The target is an RHS repeat-associated core domain-containing protein from Brevibacillus laterosporus.

Target sequence: MPTLTPRLGIKKPLGNENVLRAPFNENWDTIDAKVATQAEFSSHAGAGGTAHVLATTKLAGFMSPEDKDALGSCNKYRSGYDATTQIYTVIEYKREDGTTYMTSVLSNKVGNVYKVDTRQYYSPNGITLGKREVYDITYDADGNPINEVMRK

Starting minibinder: SLEMQRLQREMQQLQQQLQEAIYIIQHDSSDEKNEEAVERIIQLQQQMQYVQQEMKKEEARLRNQ

The predicted pose of the binder on its target:
Amino acid sequence: MPTLTPRLGIKKPLGNENVLRAPFNENWDTIDAKVATQAEFSSHAGAGGTAHVLATTKLAGFMSPEDKDALGSCNKYRSGYDATTQIYTVIEYKREDGTTYMTSVLSNKVGNVYKVDTRQYYSPNGITLGKREVYDITYDADGNPINEVMRK
Amino acid sequence: SLEMQRLQREMQQLQQQLQEAIYIIQHDSSDEKNEEAVERIIQLQQQMQYVQQEMKKEEARLRNQ
């Protein structure tokens, strides 16, 4: 009986065995089934894109373009000043290239505080709307924010 | 140029409408009015970003004449 190579299982005839067509052809089938093509290797090694799984909170993977964008620094531009509360009600977060990453709008004024923060995210073009998050803000007796909890 | 003047007028109109929507947030406690104003602010900001990008394109076009 032929011995097998340890990695691919290629059949090696013993010194006293003939080379037979069927086992010989099975080796070619084994190689064809197990060897990566140049296209498969290039897709994995060079593509980025969908060649690699994305990271999740539980499994390692490549960083998505969205996650890379979220890690960038932003400049803050405040407006919509309310003199009665001394609060700016609108904050625009701009990327270094001047496109808008996210805007925060305070609303639902009660007394001297705003109880809702609506956050609208934008794609890298600064125009196309991404996700929207809405937060409810609670305050202590002195008017300091203590919780900001995203609405489900 | 006439196109740049049109864009500047549009931006000024959007800024005025934005101030009006922000005023509602600051002075009206109605949940319905606040929700409408927040939505309006977001739409106005989106439109202003579009106009600003169009102004940058027109400025580049004029520079290349």

Every structure and outcome here comes from computational prediction, and none has been measured in an experiment.

The first variant carries the replacement I42L, in the binder's second helix, where the isoleucine rests against target Q120. It ranks about level with the starting design, which remains the parent sequence. The leucine keeps Q120 and reaches target T103 and V105, but binder Q45 loses its hold on T103, so the gain and the loss may simply cancel.

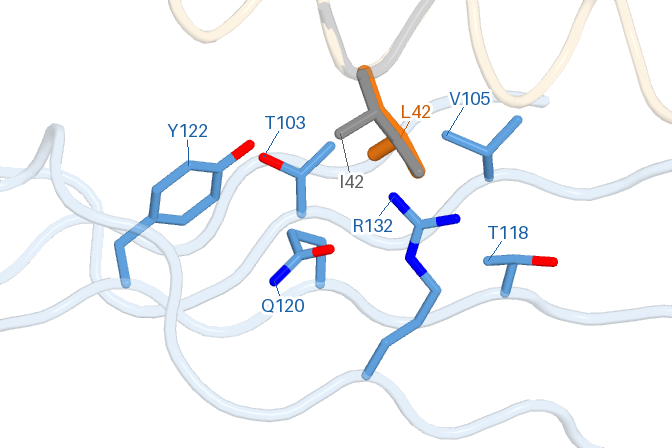
I42L beside target T103, V105, Q120 and Y122, with the old side chain in gray, the new one in orange and the target's residues in blue. Dashes in these pictures mark polar contacts in a single prediction; the discussion ignores those that don't recur across predictions.

Farther along that helix, Y50R replaces a tyrosine that lies against I127 in a target loop. This is predicted to strengthen binding, and the variant becomes the parent sequence. The arginine lies against the same isoleucine and finds no new partner, so the contacts do not explain the improvement.

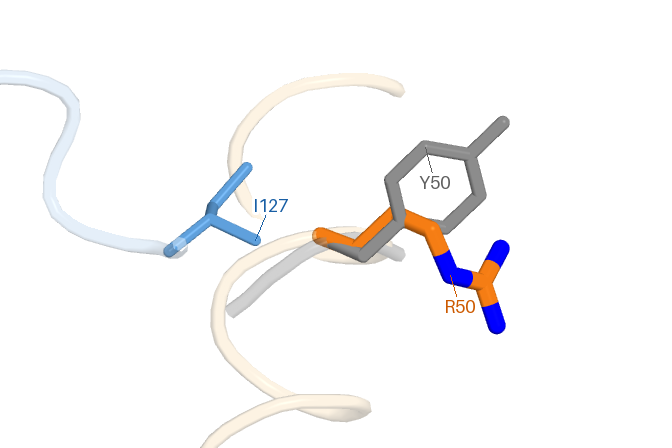
Y50R next to target I127.

I42K and Q52I come together, changing the isoleucine on target Q120 and a glutamine that only grazes target K94. The pair ranks far lower, and the binder can no longer be placed on the target with confidence. One plausible cause is the cost of partly burying a charged lysine where a hydrocarbon side chain sat, although the replacement at 52 could also contribute.

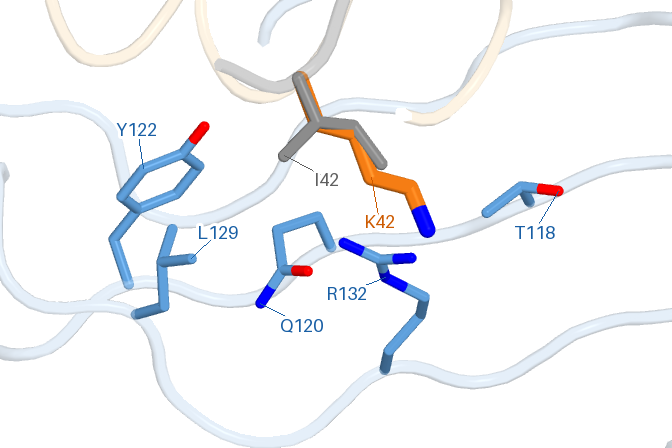
I42K overlaid on the parent's pose, near target Q120, Y122, L129 and R132.

The next variant combines I25Q with D31A. In the parent sequence, I25 of the first helix contacts target S107 and Y114, while D31 hydrogen-bonds to target N108. Predicted binding weakens. The glutamine makes hydrogen bonds to target T89 and the L106 backbone but gives up the isoleucine's contacts, and the alanine has no steady partner. Binder I22 also loses target V90. New hydrogen bonds often do little more than replace those made with water, so they may not repay the lost contacts, though either replacement could be responsible.

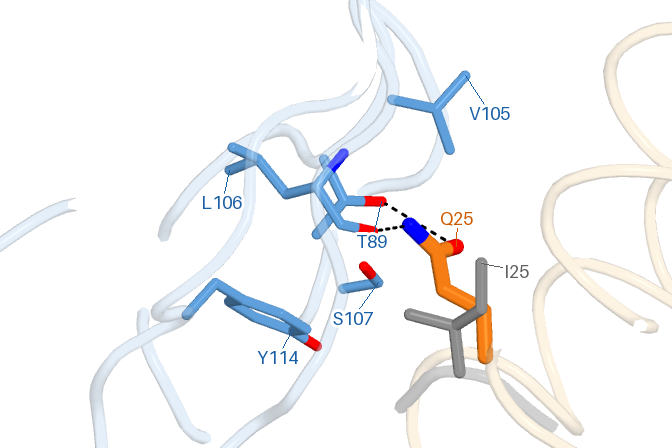
I25Q among target T89, L106, S107 and Y114.

N34L removes an asparagine that sits against target N108 and hydrogen-bonds to its backbone, and the accompanying I42T shortens the side chain on target Q120. This variant falls far below the parent sequence in rank. There is no reliable model of the complex to inspect, but a leucine side chain cannot make the asparagine's hydrogen bond, and threonine offers less nonpolar surface than isoleucine. This pair alone cannot tell us which loss matters.

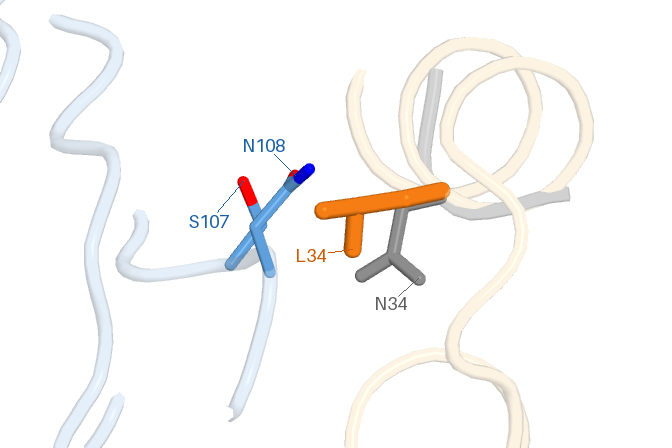
N34L superimposed on the parent's pose, with target S107 and N108.

Q46V replaces a glutamine that hydrogen-bonds to the backbone of target I127 and touches L129. The ranking hardly moves, and the parent sequence is kept. Valine makes only glancing contact with target Y122, I127 and L129, which suggests that the glutamine's hydrogen bond contributes little in this setting.

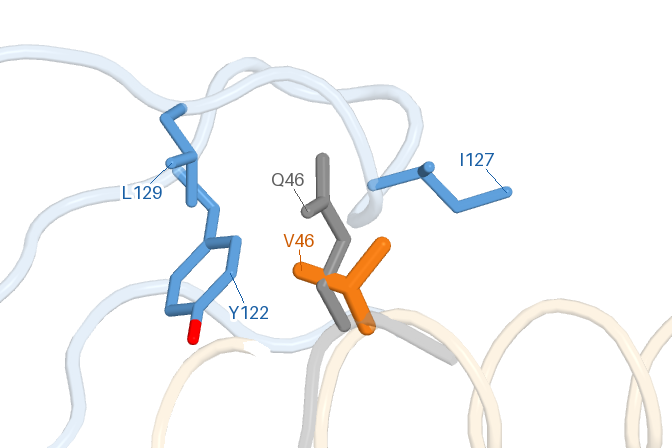
Q46V facing target Y122, I127 and L129.

I25Y puts an aromatic ring in place of the isoleucine on target S107 and Y114, while S29Q lengthens a binder loop residue that just brushes target K109. Together they are predicted to weaken binding sharply. The new contacts look generous: the tyrosine spreads across target T89, V105, L106, S107 and Y114, with hydrogen bonds to T89 and the L106 backbone, and the glutamine bonds to the K109 backbone. However, binder Q26 loses its hydrogen bond to K109, and binder D31 and N34 both lose contacts with target N108. The larger side chains may be accommodated at their neighbours' expense.

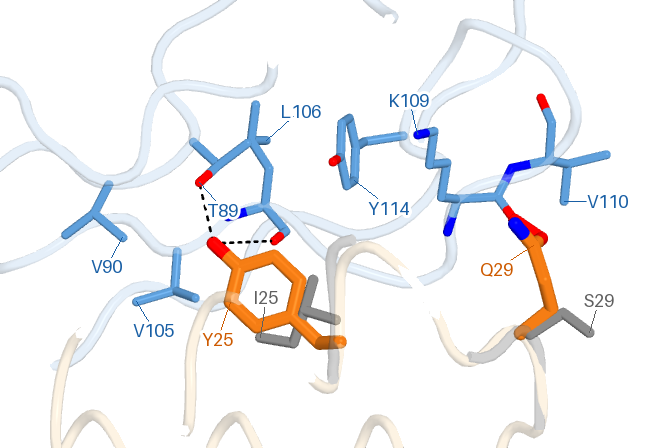
I25Y and S29Q with target T89, V105, L106, K109 and Y114.

In the second helix, V38P changes the valine that meets target T118, and Q46Y changes the glutamine that reaches target L129 and the I127 backbone. The variant ranks much lower, with no dependable binding mode. Proline lacks the amide hydrogen needed for helical hydrogen bonding, so a distorted helix is a reasonable suspicion, but crowding by the tyrosine cannot be excluded.

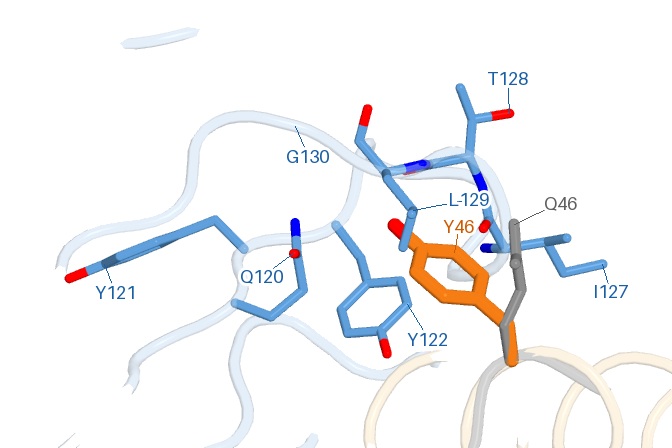
Q46Y laid onto the parent's pose, near target Q120, Y122, I127 and L129.

Q45F and Q49N alter glutamines a helical turn apart, which touch and hydrogen-bond to target T103 and T100, respectively. The result ranks higher, and both replacements join R50 in the parent sequence. The phenylalanine lies across target V90, E92, T100, T103 and Y122, while the asparagine sits against T99 and T100 and bonds to the backbones of T100 and S123. Binder I42 and Q46 now also reach target Y122, although some contacts at target N108 are lost. The ring probably suits the nonpolar portions of these mostly strand-borne side chains, and the shorter amide may fit the adjoining loops, but their contributions are not separated.

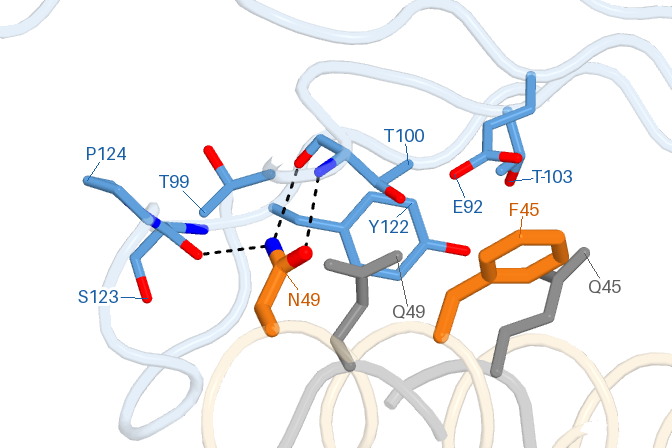
Q45F and Q49N against target E92, T99, T100, T103, Y122 and S123.

The same positions change in F45Y with N49M, adding a hydroxyl to the ring on the target's V90, T103 and Y122 patch and removing the amide bonded to the T100 and S123 backbones. Predicted binding is essentially unchanged, so F45 and N49 stay. Tyrosine covers most of the same patch, and methionine contacts target T99, T100 and Y122 without hydrogen bonds. Nonpolar contact can apparently stand in for those bonds, perhaps helped by small gains around target S107 and N108.

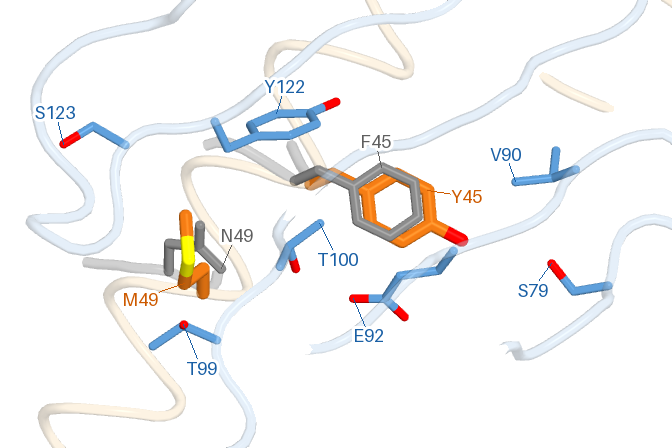
F45Y and N49M beside target V90, E92, T99, T100 and Y122.

Q46T and N49S shorten two polar side chains. In the parent sequence, Q46 contacts target Y122, G126 and L129 and bonds to the G126 and I127 backbones, while N49 bridges target T100 and S123. This combination ranks lower. The threonine hydrogen-bonds to Y122 and the serine to T100, but the wider contacts disappear, and binder I42 loses Y122 and L129. Since each position accepts a different replacement in other variants, the trouble may be that shortening both leaves this region loosely filled.

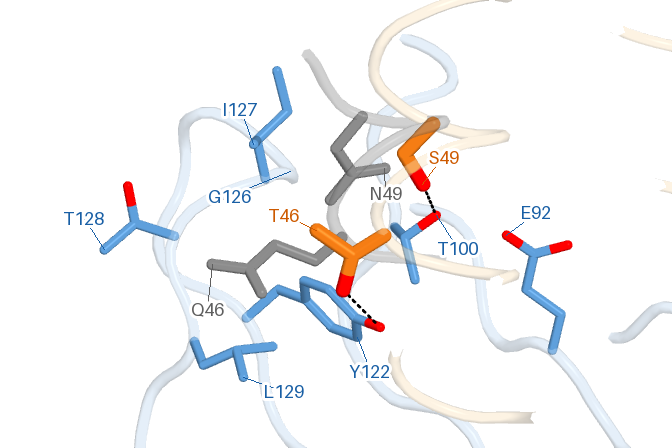
Q46T and N49S near target T100, Y122, G126, I127 and L129.

R50Y restores the starting tyrosine where the arginine now only skims target N125 and G126. It makes no appreciable difference to the ranking, and R50 is retained. The tyrosine settles against target I127 again. Arginine's earlier advantage is not evident with F45 and N49 present, so the value of this position seems to depend on its neighbours.

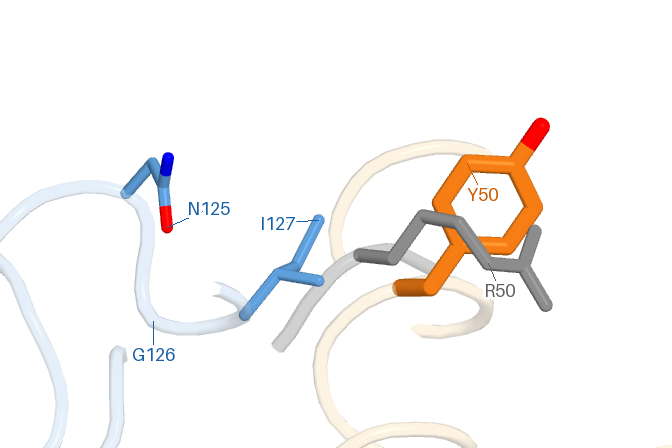
R50Y alongside target N125, G126 and I127.

I42T is now paired with Q53W. The isoleucine contacts target Q120, Y122 and L129, and the glutamine touches target P124 and bonds to its backbone. The variant ranks about the same and is not carried forward. Threonine keeps Q120 and L129, while tryptophan lies against P124 and N125. The tolerance of threonine here points toward N34L as the cause of the earlier large drop, although the parent sequence differs and the tryptophan could be compensating.

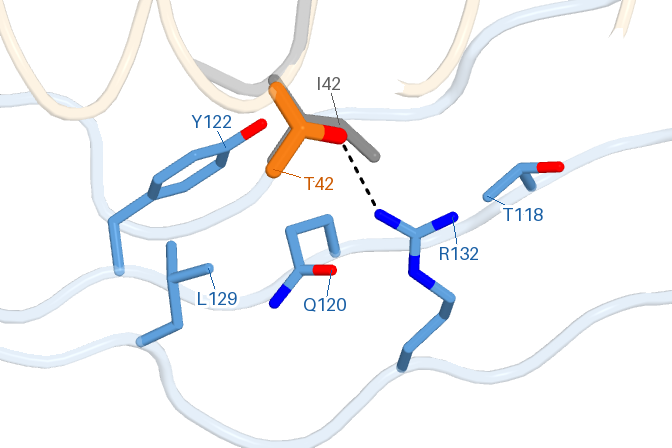
I42T among target T118, Q120, Y122 and L129.

D31E lengthens an aspartate in marginal contact with target N108, and F45Y modifies the ring lying over target V90, E92, T100, T103 and Y122. Binding is predicted to be much as before, leaving the parent sequence in place. The glutamate finds no consistent partner, and the tyrosine again keeps all of the patch except T100. Position 45 appears to accept either aromatic ring.

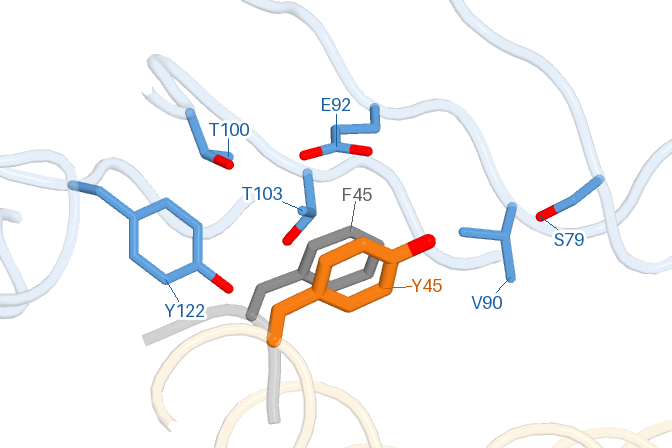
F45Y over target V90, E92, T100, T103 and Y122.

I25T and I41E put polar side chains in place of the isoleucines touching target S107 and V105, respectively. The ranking drops steeply, and the prediction yields no trustworthy arrangement of the two chains. These isoleucines approach the same target strand from different helices, so replacing both probably erodes a shared hydrophobic contact. A charge against V105 could be especially costly, though it is not tested alone.

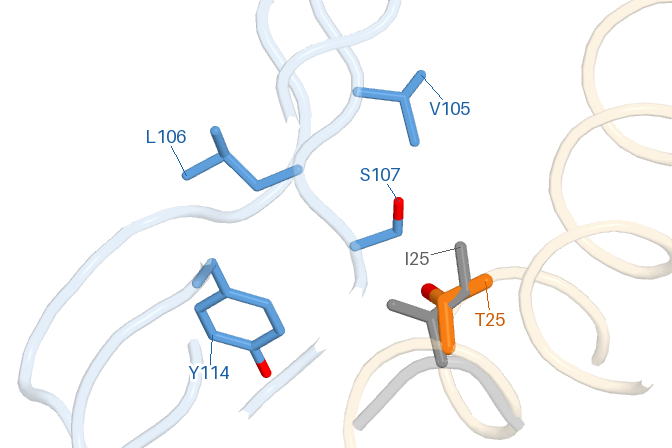
I25T placed on the parent's pose, with target V105, L106, S107 and Y114.

Another variant joins D31E to Q52K, changing the aspartate at the fringe of target N108 and a glutamine that now rests on target T99. It ranks higher and becomes the parent sequence. The glutamate still makes little contact, whereas the lysine forms a salt bridge with target E92, bonds to the G98 backbone and lies along G98 and T99. Binder I25 and N34 also gain contacts. The salt bridge is the likeliest explanation, apparently outweighing the nearby positive charge of target K94. D31E brings no gain when paired with F45Y, which supports that reading, but Q52K is never tested by itself.

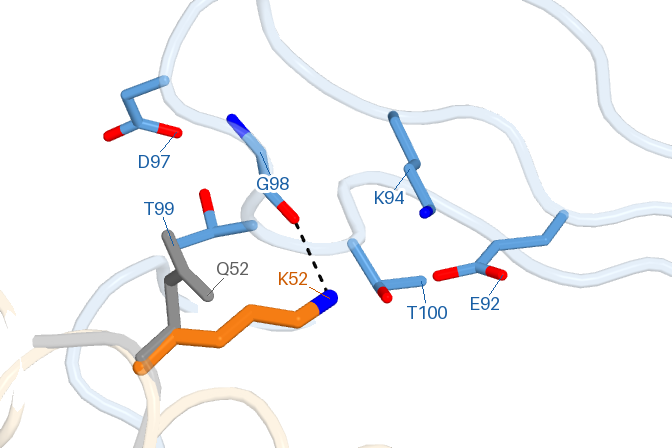
Q52K with target E92, K94, G98 and T99.

That variant is the best of the series. It carries D31E, Q45F, Q49N, Y50R and Q52K, ranks far higher than the starting design, and has a confidently predicted interface.

Final sequence: SLEMQRLQREMQQLQQQLQEAIYIIQHDSSEEKNEEAVERIIQLFQQMNRVKQEMKKEEARLRNQ

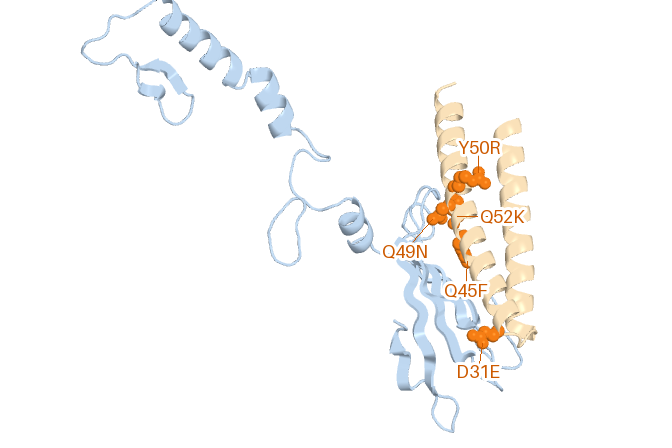
The whole final complex, with the target in pale blue, the binder in pale orange and the side chains that differ from the start as orange spheres.

The predictions favor a binder that covers the target's strands with nonpolar side chains and meets the surrounding loops with polar ones. On the strands, that means isoleucines at binder positions 22, 25 and 41, against target V90, S107 and Y114, and V105, together with valine at 38 on target T118 and phenylalanine or tyrosine at 45 over the target's V90, T103 and Y122 patch. Binder position 42 accepts uncharged side chains of modest size, with leucine and threonine each matching isoleucine in one setting.

Around that centre, the best model has binder Q26, N34, Q46, N49 and Q53 hydrogen-bonding to the target's loop backbones, although 46, 49 and 53 each tolerate a nonpolar alternative. Complementary charges complete the interface, with binder K52 facing target E92, and the unvaried binder E39 and K56 facing target R132 and D97. Binder positions 31 and 50 make little direct contact in the final model.

The changes to avoid all come from paired replacements, so each is suspected rather than proven. The predictions disfavor variants with a charge at binder position 41 or 42, a polar or bulky aromatic residue at 25, leucine in place of N34, proline at 38 combined with tyrosine at 46, or short side chains at both 46 and 49.